User: My starting design is a nanobody against a cupin type-2 domain-containing protein.

Target: MMKATKLVSIEQGKTVIIPGMTGDWKRLIKPEDTEGREAMGVGFLSQGDERGWHTHPENEDEVLYIISGKALVEWKDKDGKVCKAEAPAGTSIYTPDRMENNISNPYPETMHCAFFIRLNDHK

Nanobody: QVQLVESGGGLVQAGGSLRLSCAASGIISRLNSLAWYRQDPGKQRALVARINSADSTDYDDSVKGRFTISRDNAKNTVHLQMNSLKPEDTAVYYCNAFSLFYEEVYWGQGTQVTVSS

Folding the sequences together gives this model.
């Protein structure tokens, strides 16, 4: 497949529907655009919306950036203890593989974020 | 592409046990979540049990202590051990999985579980 520069606006994004995820999530750059190495999208979360508790499999990690609003970030440490942090606009969040996490918006303002998922295959 | 095929459903008396199995055509260790849902006529599918890629589990309150979800990555299978079955557990059970990276949700065709009093 020939590599080419690709531009995708939010309006062109594919709406994502996965059980347990709420909010308006759109995929912009898909795995097939990057030879299976990475994917990118955006989320718009109203009050009460959440990505939902999930875990990335081995060698898959994620970076998320808060564009506007605020998010609640939750994760479980190695002992299963729930850790929490508030992430206002301008915050970057790294989610390693095999870590249970959730990103949600319990706050009144709509939260807008971008996310980047990487499949890091070792060769 | 992952295809899911359920088996192990059937007719059982109240108090009995069943073990549902879900065979996957793809590598299940690459999926974010594996789950069993149930569907009653005229209703939406409802979560029964879920297991994530770190082996953490979550159960509907009505089945806690009676049902156990597990997976075998080497065999690409997911199981639901159903003990102390009740007539209320009667439903079609579906295997479910998703990949956040690929934005894909997979469903099996379902297997009927019927619990007689």
């Amino acid at each position: 497949m020939m590599k080419a520069t690709k531009l995708v606006s939010i309006e062109q994004g594919k709406t994502v529907i996965i059980p347990g995820m709420t909010g308006d999530w759109k995929r912009l750059i898909k795995p097939e655009d990057t030879e299976g190495r990475e994917a990118m999208g955006v989320g718009f979360l109203s009050q009460g919306d959440e990505r939902g508790w999930h875990t990335h499999p081995e060698n898959e990690d994620e970076v998320l950036y808060i564009i506007s609003g605020k998010a609640l970030v939750e994760w479980k440490d190695k002992d299963g203890k729930v850790c929490k942090a508030e992430a206002p606009a301008g915050t970057s969040i790294y989610t390693p593989d095999r870590m249970e996490n959730n990103i949600s918006n319990p706050y009144p303002e709509t939260m807008h974020c971008a996310f980047f998922i990487r499949l890091n295959d070792h060769k | 592409q992952v295809q899911l095929v359920e088996s192990g459903g059937g007719l059982v008396q109240a108090g009995g046990s069943l073990r549902l199995s879900c065979a996957a055509s793809g590598i299940i260790s690459r999926l974010n979540s594996l789950a069993w849902y149930r569907q009653d006529p005229g209703k939406q599918r409802a979560l029964v049990a879920r297991i994530n890629s770190a082996d953490s589990t979550d159960y509907d309150d009505s089945v806690k202590g009676r049902f156990t979800i597990s997976r075998d990555n080497a065999k690409n299978t997911v199981h639901l051990q159903m003990n102390s079955l009740k007539p209320e557990d009667t439903a079609v059970y579906y295997c479910n999985a998703f990949s956040l990276f690929y934005e894909e949700v997979y469903w099996g065709q379902g297997t009927q579980v019927t619990v007689s009093s």

How does it sit?

Reply: Its CDR3 covers a largely hydrophobic surface, with Phe101 lodged among the target's Pro31, Ile117 and Leu119, and Phe98 and Val105 against target Ile18. CDR1 and CDR2 form hydrogen bonds around target Thr55. Numbering is sequential along each chain, not by an antibody scheme. All structures and effects here are model predictions, with no binding measurements behind them.

User: What happens with aspartate in place of the binder's Phe101?

Reply: Besides those three target residues, the ring touches Gly36 through Ala39. This mutant is far less likely to bind, by the model. The pose shifts, and aspartate forms a salt bridge with target Arg27 but lies near Glu60. Lost packing and charge repulsion probably outweigh the new bridge.

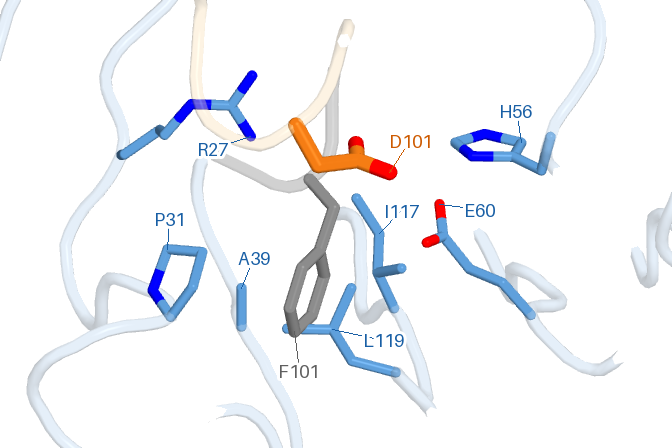
Aspartate (orange) in place of Phe101 (gray), with target residues including Arg27, Glu60 and Ile117 in blue. The close-ups each come from a single predicted structure, whose polar contacts are dashed; a bond that most other predictions lack is treated as absent in the text.

User: And threonine in place of both Ser53 and Ser99?

Reply: Ser53 hydrogen-bonds to the target's Thr55, His56 and Arg98, while Ser99 grazes its Ile18. The pair is predicted to be harmless. Thr53 keeps only the His56 bond of the three, and binder Asn32 gains one to target Glu60, perhaps compensating. The start remains the working design, which changes only when a mutant improves on it.

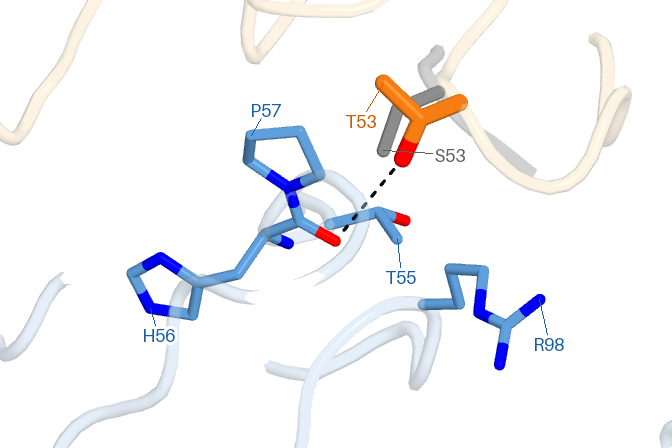
Threonine in place of Ser53, beside target Thr55, His56, Pro57 and Arg98.

User: Methionine in place of Tyr102?

Reply: Tyr102 rests on target Pro31. Expected affinity is about the same. Methionine makes that contact too, so it seems not to require a ring.

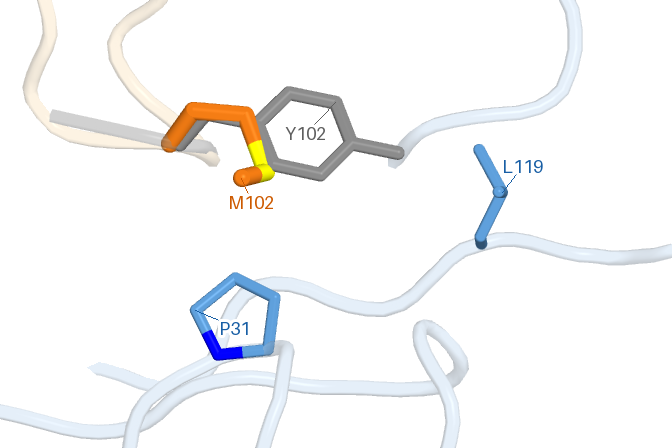
Methionine in place of Tyr102, near target Pro31 and Leu119.

User: What about tryptophan in place of Phe98?

Reply: Phe98 lies against target Ile18. This substitution is expected to enhance affinity and enters the working design. Tryptophan also reaches the target's Pro19 and Met21, so the larger ring probably buries more of this hydrophobic loop.

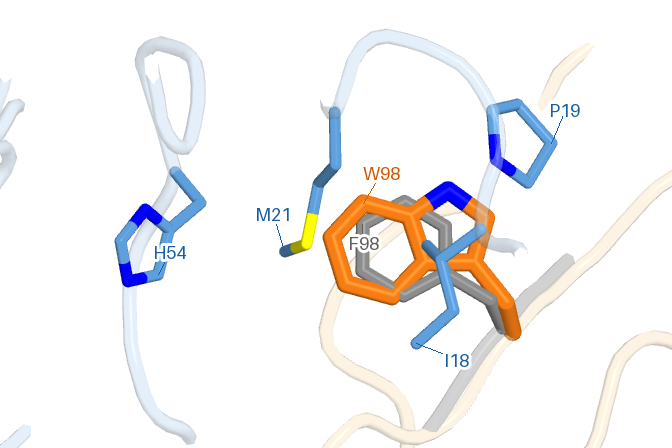
Tryptophan in place of Phe98, with target Ile18, Pro19, Met21 and His54.

User: Glutamine in place of Phe101?

Reply: Phe101 fills the pocket between target Pro31 and Ile117. Glutamine is predicted to be very harmful. No reliable pose emerges, so there are no contacts to interpret, though a polar amide is plausibly a poor substitute for a buried ring.

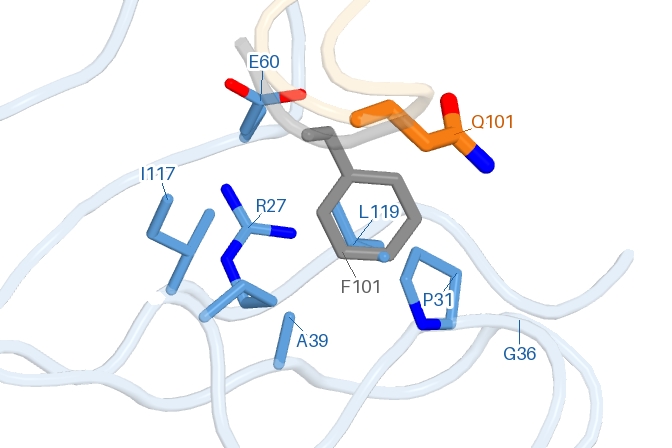
Glutamine in place of Phe101, with target Pro31, Ile117 and Leu119.

User: Serine in place of Asn32, with methionine in place of Phe101?

Reply: Asn32 hydrogen-bonds to the backbone of target Thr55, and Phe101 occupies its pocket. Together the substitutions are expected to reduce affinity. Serine loses that bond, while methionine retains the target's Pro31 and Ile117 but lets go of Gly36, Arg37, Ala39 and Leu119. Either loss could be responsible.

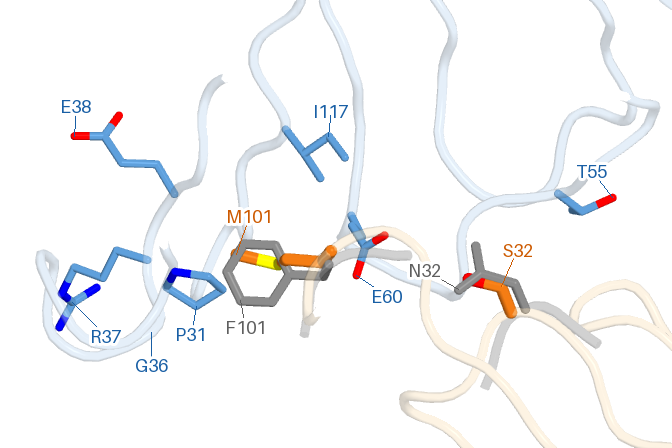
Methionine in place of Phe101 and serine in place of Asn32, with target Pro31, Thr55 and Ile117.

User: Aspartate in place of Ala54, with leucine in place of Phe101?

Reply: Ala54 touches target Thr55, and Phe101 supplements its packing with a backbone hydrogen bond to target Arg27. By the model, this mutant is less likely to bind. Asp54 adds contact with target Arg98, but leucine loses the bond and reaches less of the pocket. Underfilling is a likely cause, although the two substitutions cannot be separated.

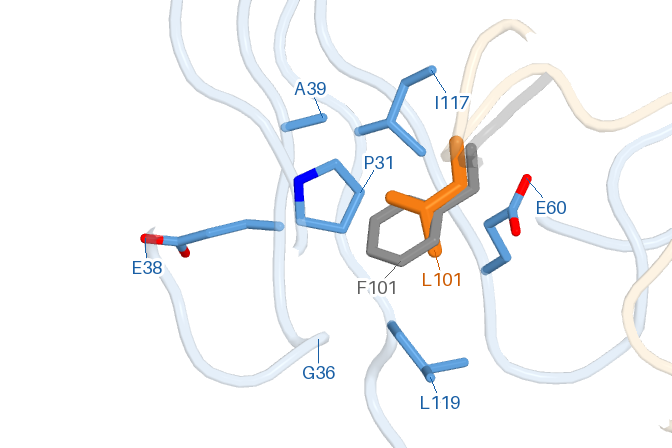
Leucine in place of Phe101, among target Pro31, Glu38 and Ile117.

User: What does alanine in place of Leu100 do?

Reply: Leu100 nestles against the target's Met21 and Ile117. Trimming it is predicted to be harmful. Alanine keeps the backbone hydrogen bond to target Arg27 but reaches neither hydrophobic partner, suggesting that the side chain's packing matters.

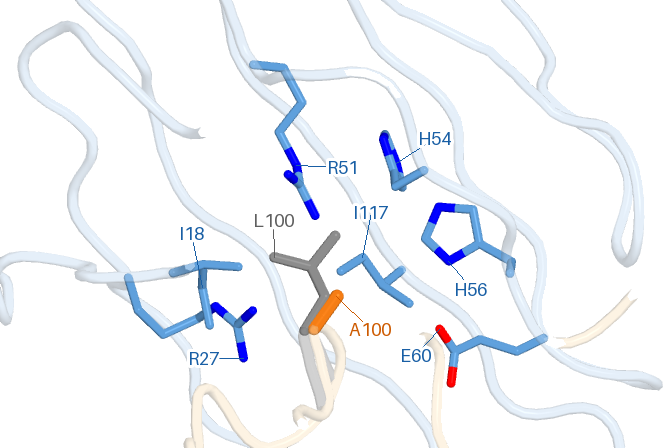
Alanine in place of Leu100, with target Arg27, His54 and Ile117.

User: Aspartate in place of Asn52, and alanine in place of Ser56?

Reply: Both original residues hydrogen-bond to target Glu100. The model finds this mutant about as likely to bind as the working design. Both bonds disappear, and Asp52 bonds to target Thr55 while sitting near Glu100's like charge. The bonds to that glutamate appear to contribute little.

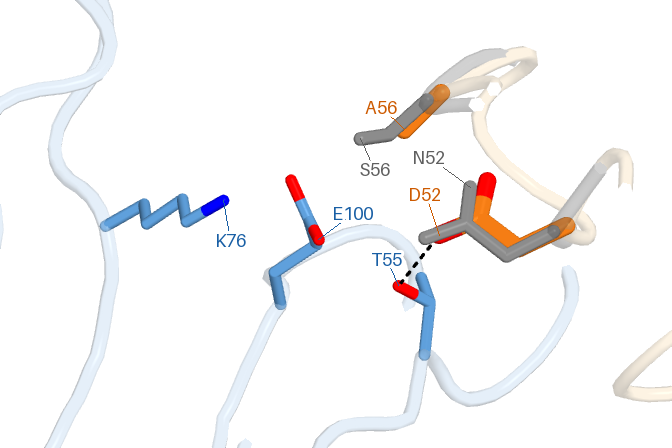
Aspartate in place of Asn52 and alanine in place of Ser56, near target Thr55, Lys76 and Glu100.

User: Alanine in place of Ser53, plus tryptophan in place of Leu100?

Reply: Ser53 bonds to the backbone of target His56, and Leu100 contacts target Met21 and Ile117. The combination is predicted to be harmless, without being helpful. Tryptophan reaches further, to target residues including Val16 and Phe115, and hydrogen-bonds to Glu62, while alanine loses serine's bond. The effects may cancel, or the extra contacts may simply add little.

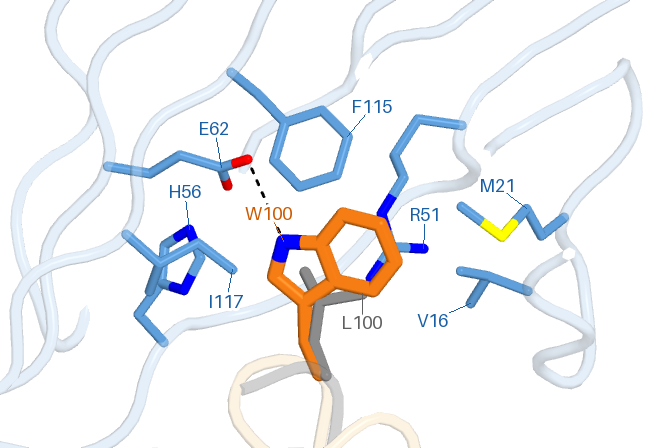
Tryptophan in place of Leu100, among target Val16, Met21, Glu62 and Phe115.

User: Threonine in place of Asn52?

Reply: Asn52 touches the target's Thr55 and bonds to its Glu100. Affinity is expected to stay about level. Threonine keeps only the Thr55 contact, again suggesting that the bond is dispensable.

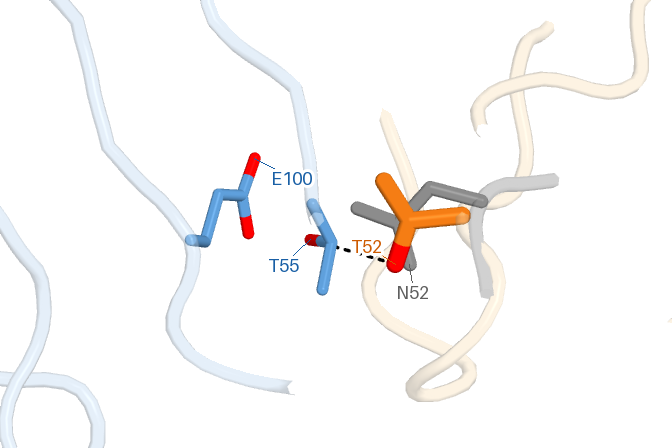
Threonine in place of Asn52, beside target Thr55 and Glu100.

User: How about leucine in place of Ser53 and threonine in place of Ser56?

Reply: These serines bond to the target's His56 backbone and Glu100, respectively. Replacing them is predicted to be neutral. Threonine preserves its bond, while leucine lies against target Thr55 and Pro57, possibly trading a hydrogen bond for comparable packing.

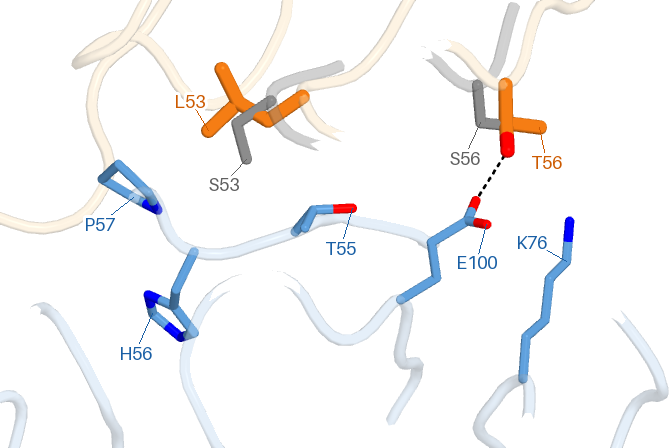
Leucine in place of Ser53 and threonine in place of Ser56, with target Thr55, Pro57 and Glu100.

User: Phenylalanine in place of Leu31?

Reply: Leu31, in CDR1, only brushes target Pro57. The substitution is predicted to be helpful and joins Trp98 in the working design. Phenylalanine has just as little contact. Elsewhere, binder Trp98 gains target His54, and binder Arg30 loses a salt bridge to target Asp121. These contacts do not clearly explain the gain.

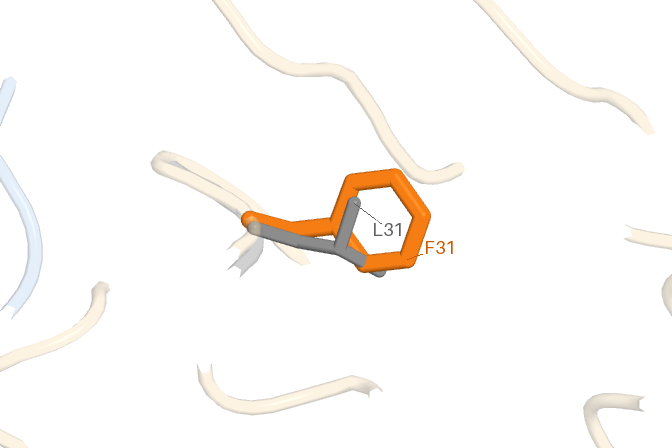
Phenylalanine in place of Leu31, with no target residue near enough to draw.

User: Asparagine in place of Leu100, with threonine in place of Val105?

Reply: Leu100 meets target Met21 and Ile117, and Val105 covers target Ile18 and Pro19. This pair is expected to reduce affinity sharply. Asparagine exchanges leucine's packing partners for Ile18, threonine makes no lasting contact, and CDR2 loses bonds to target Thr55. Polar groups probably suit this hydrophobic surface poorly, though each substitution's share is unknown.

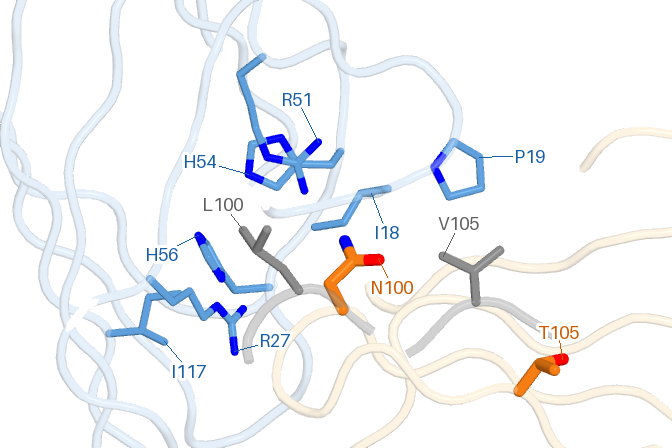
Asparagine in place of Leu100 and threonine in place of Val105, with target Ile18, Pro19 and Ile117.

User: Lysine in place of Phe101?

Reply: The ring spans the target pocket from Pro31 to Leu119 and touches Glu60. With lysine, binding is much less likely, by the model. It reaches the target's Glu38 and Glu60 without a salt bridge and bonds to the Gly36 backbone, but loses Arg37, Ala39 and Leu119. Even beside acidic residues, a flexible cation apparently cannot replace the ring.

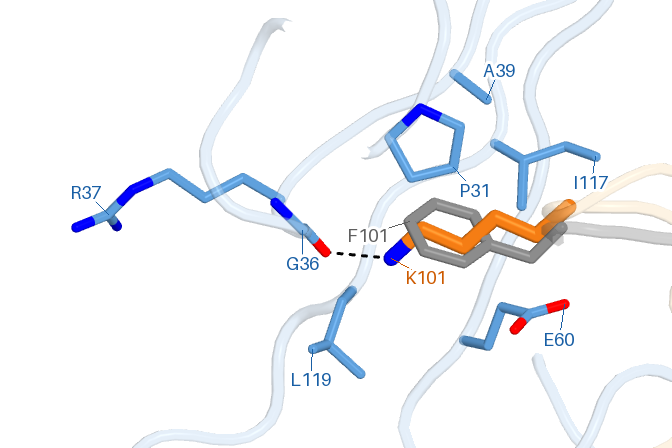
Lysine in place of Phe101, among target Pro31, Gly36, Glu60 and Ile117.

User: Arginine in place of Ser53, and valine in place of Ser99?

Reply: Ser53 bonds to the target backbone at Thr55 and His56, while Ser99 scarcely reaches target Ile18. The pair is predicted to be severely harmful. The model settles on no trustworthy pose, so contacts offer no explanation. Threonine was tolerated at both positions, which makes arginine's size or charge a suspect without clearing valine.

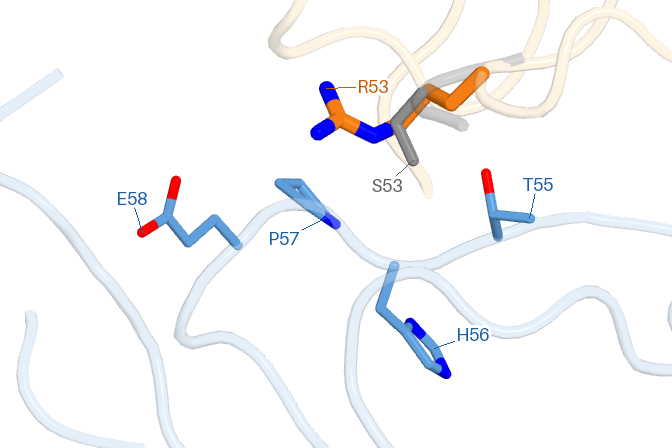
Arginine in place of Ser53, with target Thr55, His56, Pro57 and Glu58.

User: Histidine in place of Arg30, with aspartate in place of Leu100?

Reply: Arg30 skims target Pro57, and Leu100 sits against target Met21 and Ile117. These substitutions are expected to reduce affinity. Histidine stays peripheral. Aspartate forms salt bridges with the target's Arg27 and Arg51, but loses Met21 and approaches Glu62. Burying a charge near another acid may cost more than the bridges return.

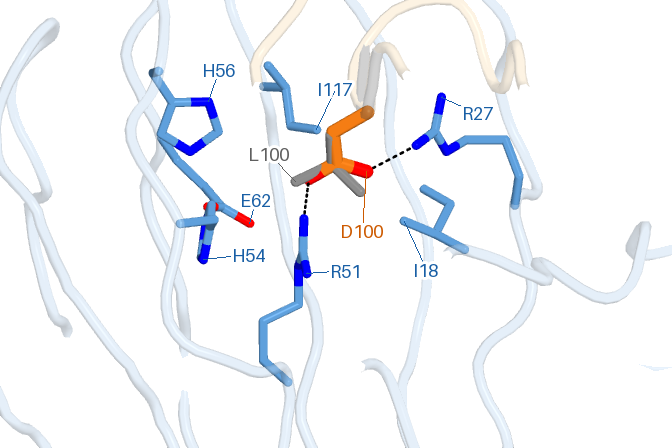
Aspartate in place of Leu100, among target Arg27, Arg51 and Glu62.

User: Phenylalanine in place of Asn52, with alanine in place of Glu103?

Reply: Asn52 bonds to target Thr55 and Glu100, while Glu103 touches target Val16 and forms a salt bridge with target Arg27. This mutant is more likely to bind, by the model, and becomes the working design. Phe52 lies along the target's Trp53, His54 and Thr55, and binder Ser53 and Ala54 gain hydrogen bonds to Thr55. Ala103 keeps the Val16 contact without the bridge. A better seated CDR2 may explain the gain, but neither substitution was tried alone.

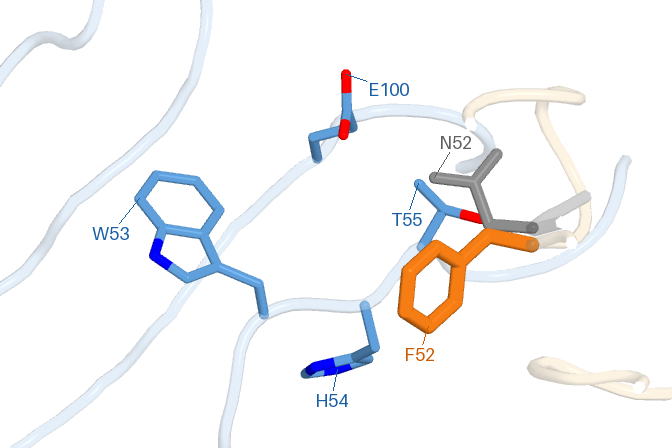
Phenylalanine in place of Asn52, beside target Trp53, His54 and Thr55.

User: Which design comes out best overall?

Reply: The one with phenylalanine in place of both Leu31 and Asn52, tryptophan in place of Phe98 and alanine in place of Glu103. By the model, it is far more likely to bind than the start, and its interface is confidently predicted.

Its sequence: QVQLVESGGGLVQAGGSLRLSCAASGIISRFNSLAWYRQDPGKQRALVARIFSADSTDYDDSVKGRFTISRDNAKNTVHLQMNSLKPEDTAVYYCNAWSLFYAEVYWGQGTQVTVSS

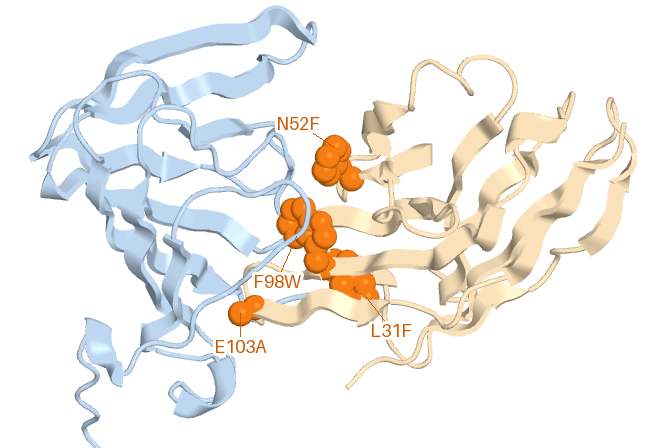
The whole final complex, with the target pale blue, the binder pale orange and side chains that differ from the start as orange spheres.

User: So what does this target want from a binder?

Reply: The predictions favor a hydrophobic CDR3 anchored by Phe101, in the pocket lined by target Pro31, Ile117 and Leu119. Every mutant lacking that ring fares worse, most severely with polar or charged replacements. Binder position 100 prefers a substantial hydrophobic side chain, leucine or apparently tryptophan, and the backbone there and at 101 bonds to target Arg27. Tryptophan at 98, alongside Val105, covers the target loop around Ile18 and Pro19.

In CDR2, the favored arrangement is Phe52 against target Trp53 through Thr55, with small neighbors hydrogen-bonding to Thr55, although its benefit is seen only together with Ala103. The binder's Phe31 is favored for unclear reasons, and its positions 53, 56 and 102 tolerate some change.

The predictions argue against small or polar side chains at 100, any of the tested replacements at 101, and arginine at 53 combined with valine at 99. Above all, they favor keeping hydrophobic packing over trading it for salt bridges.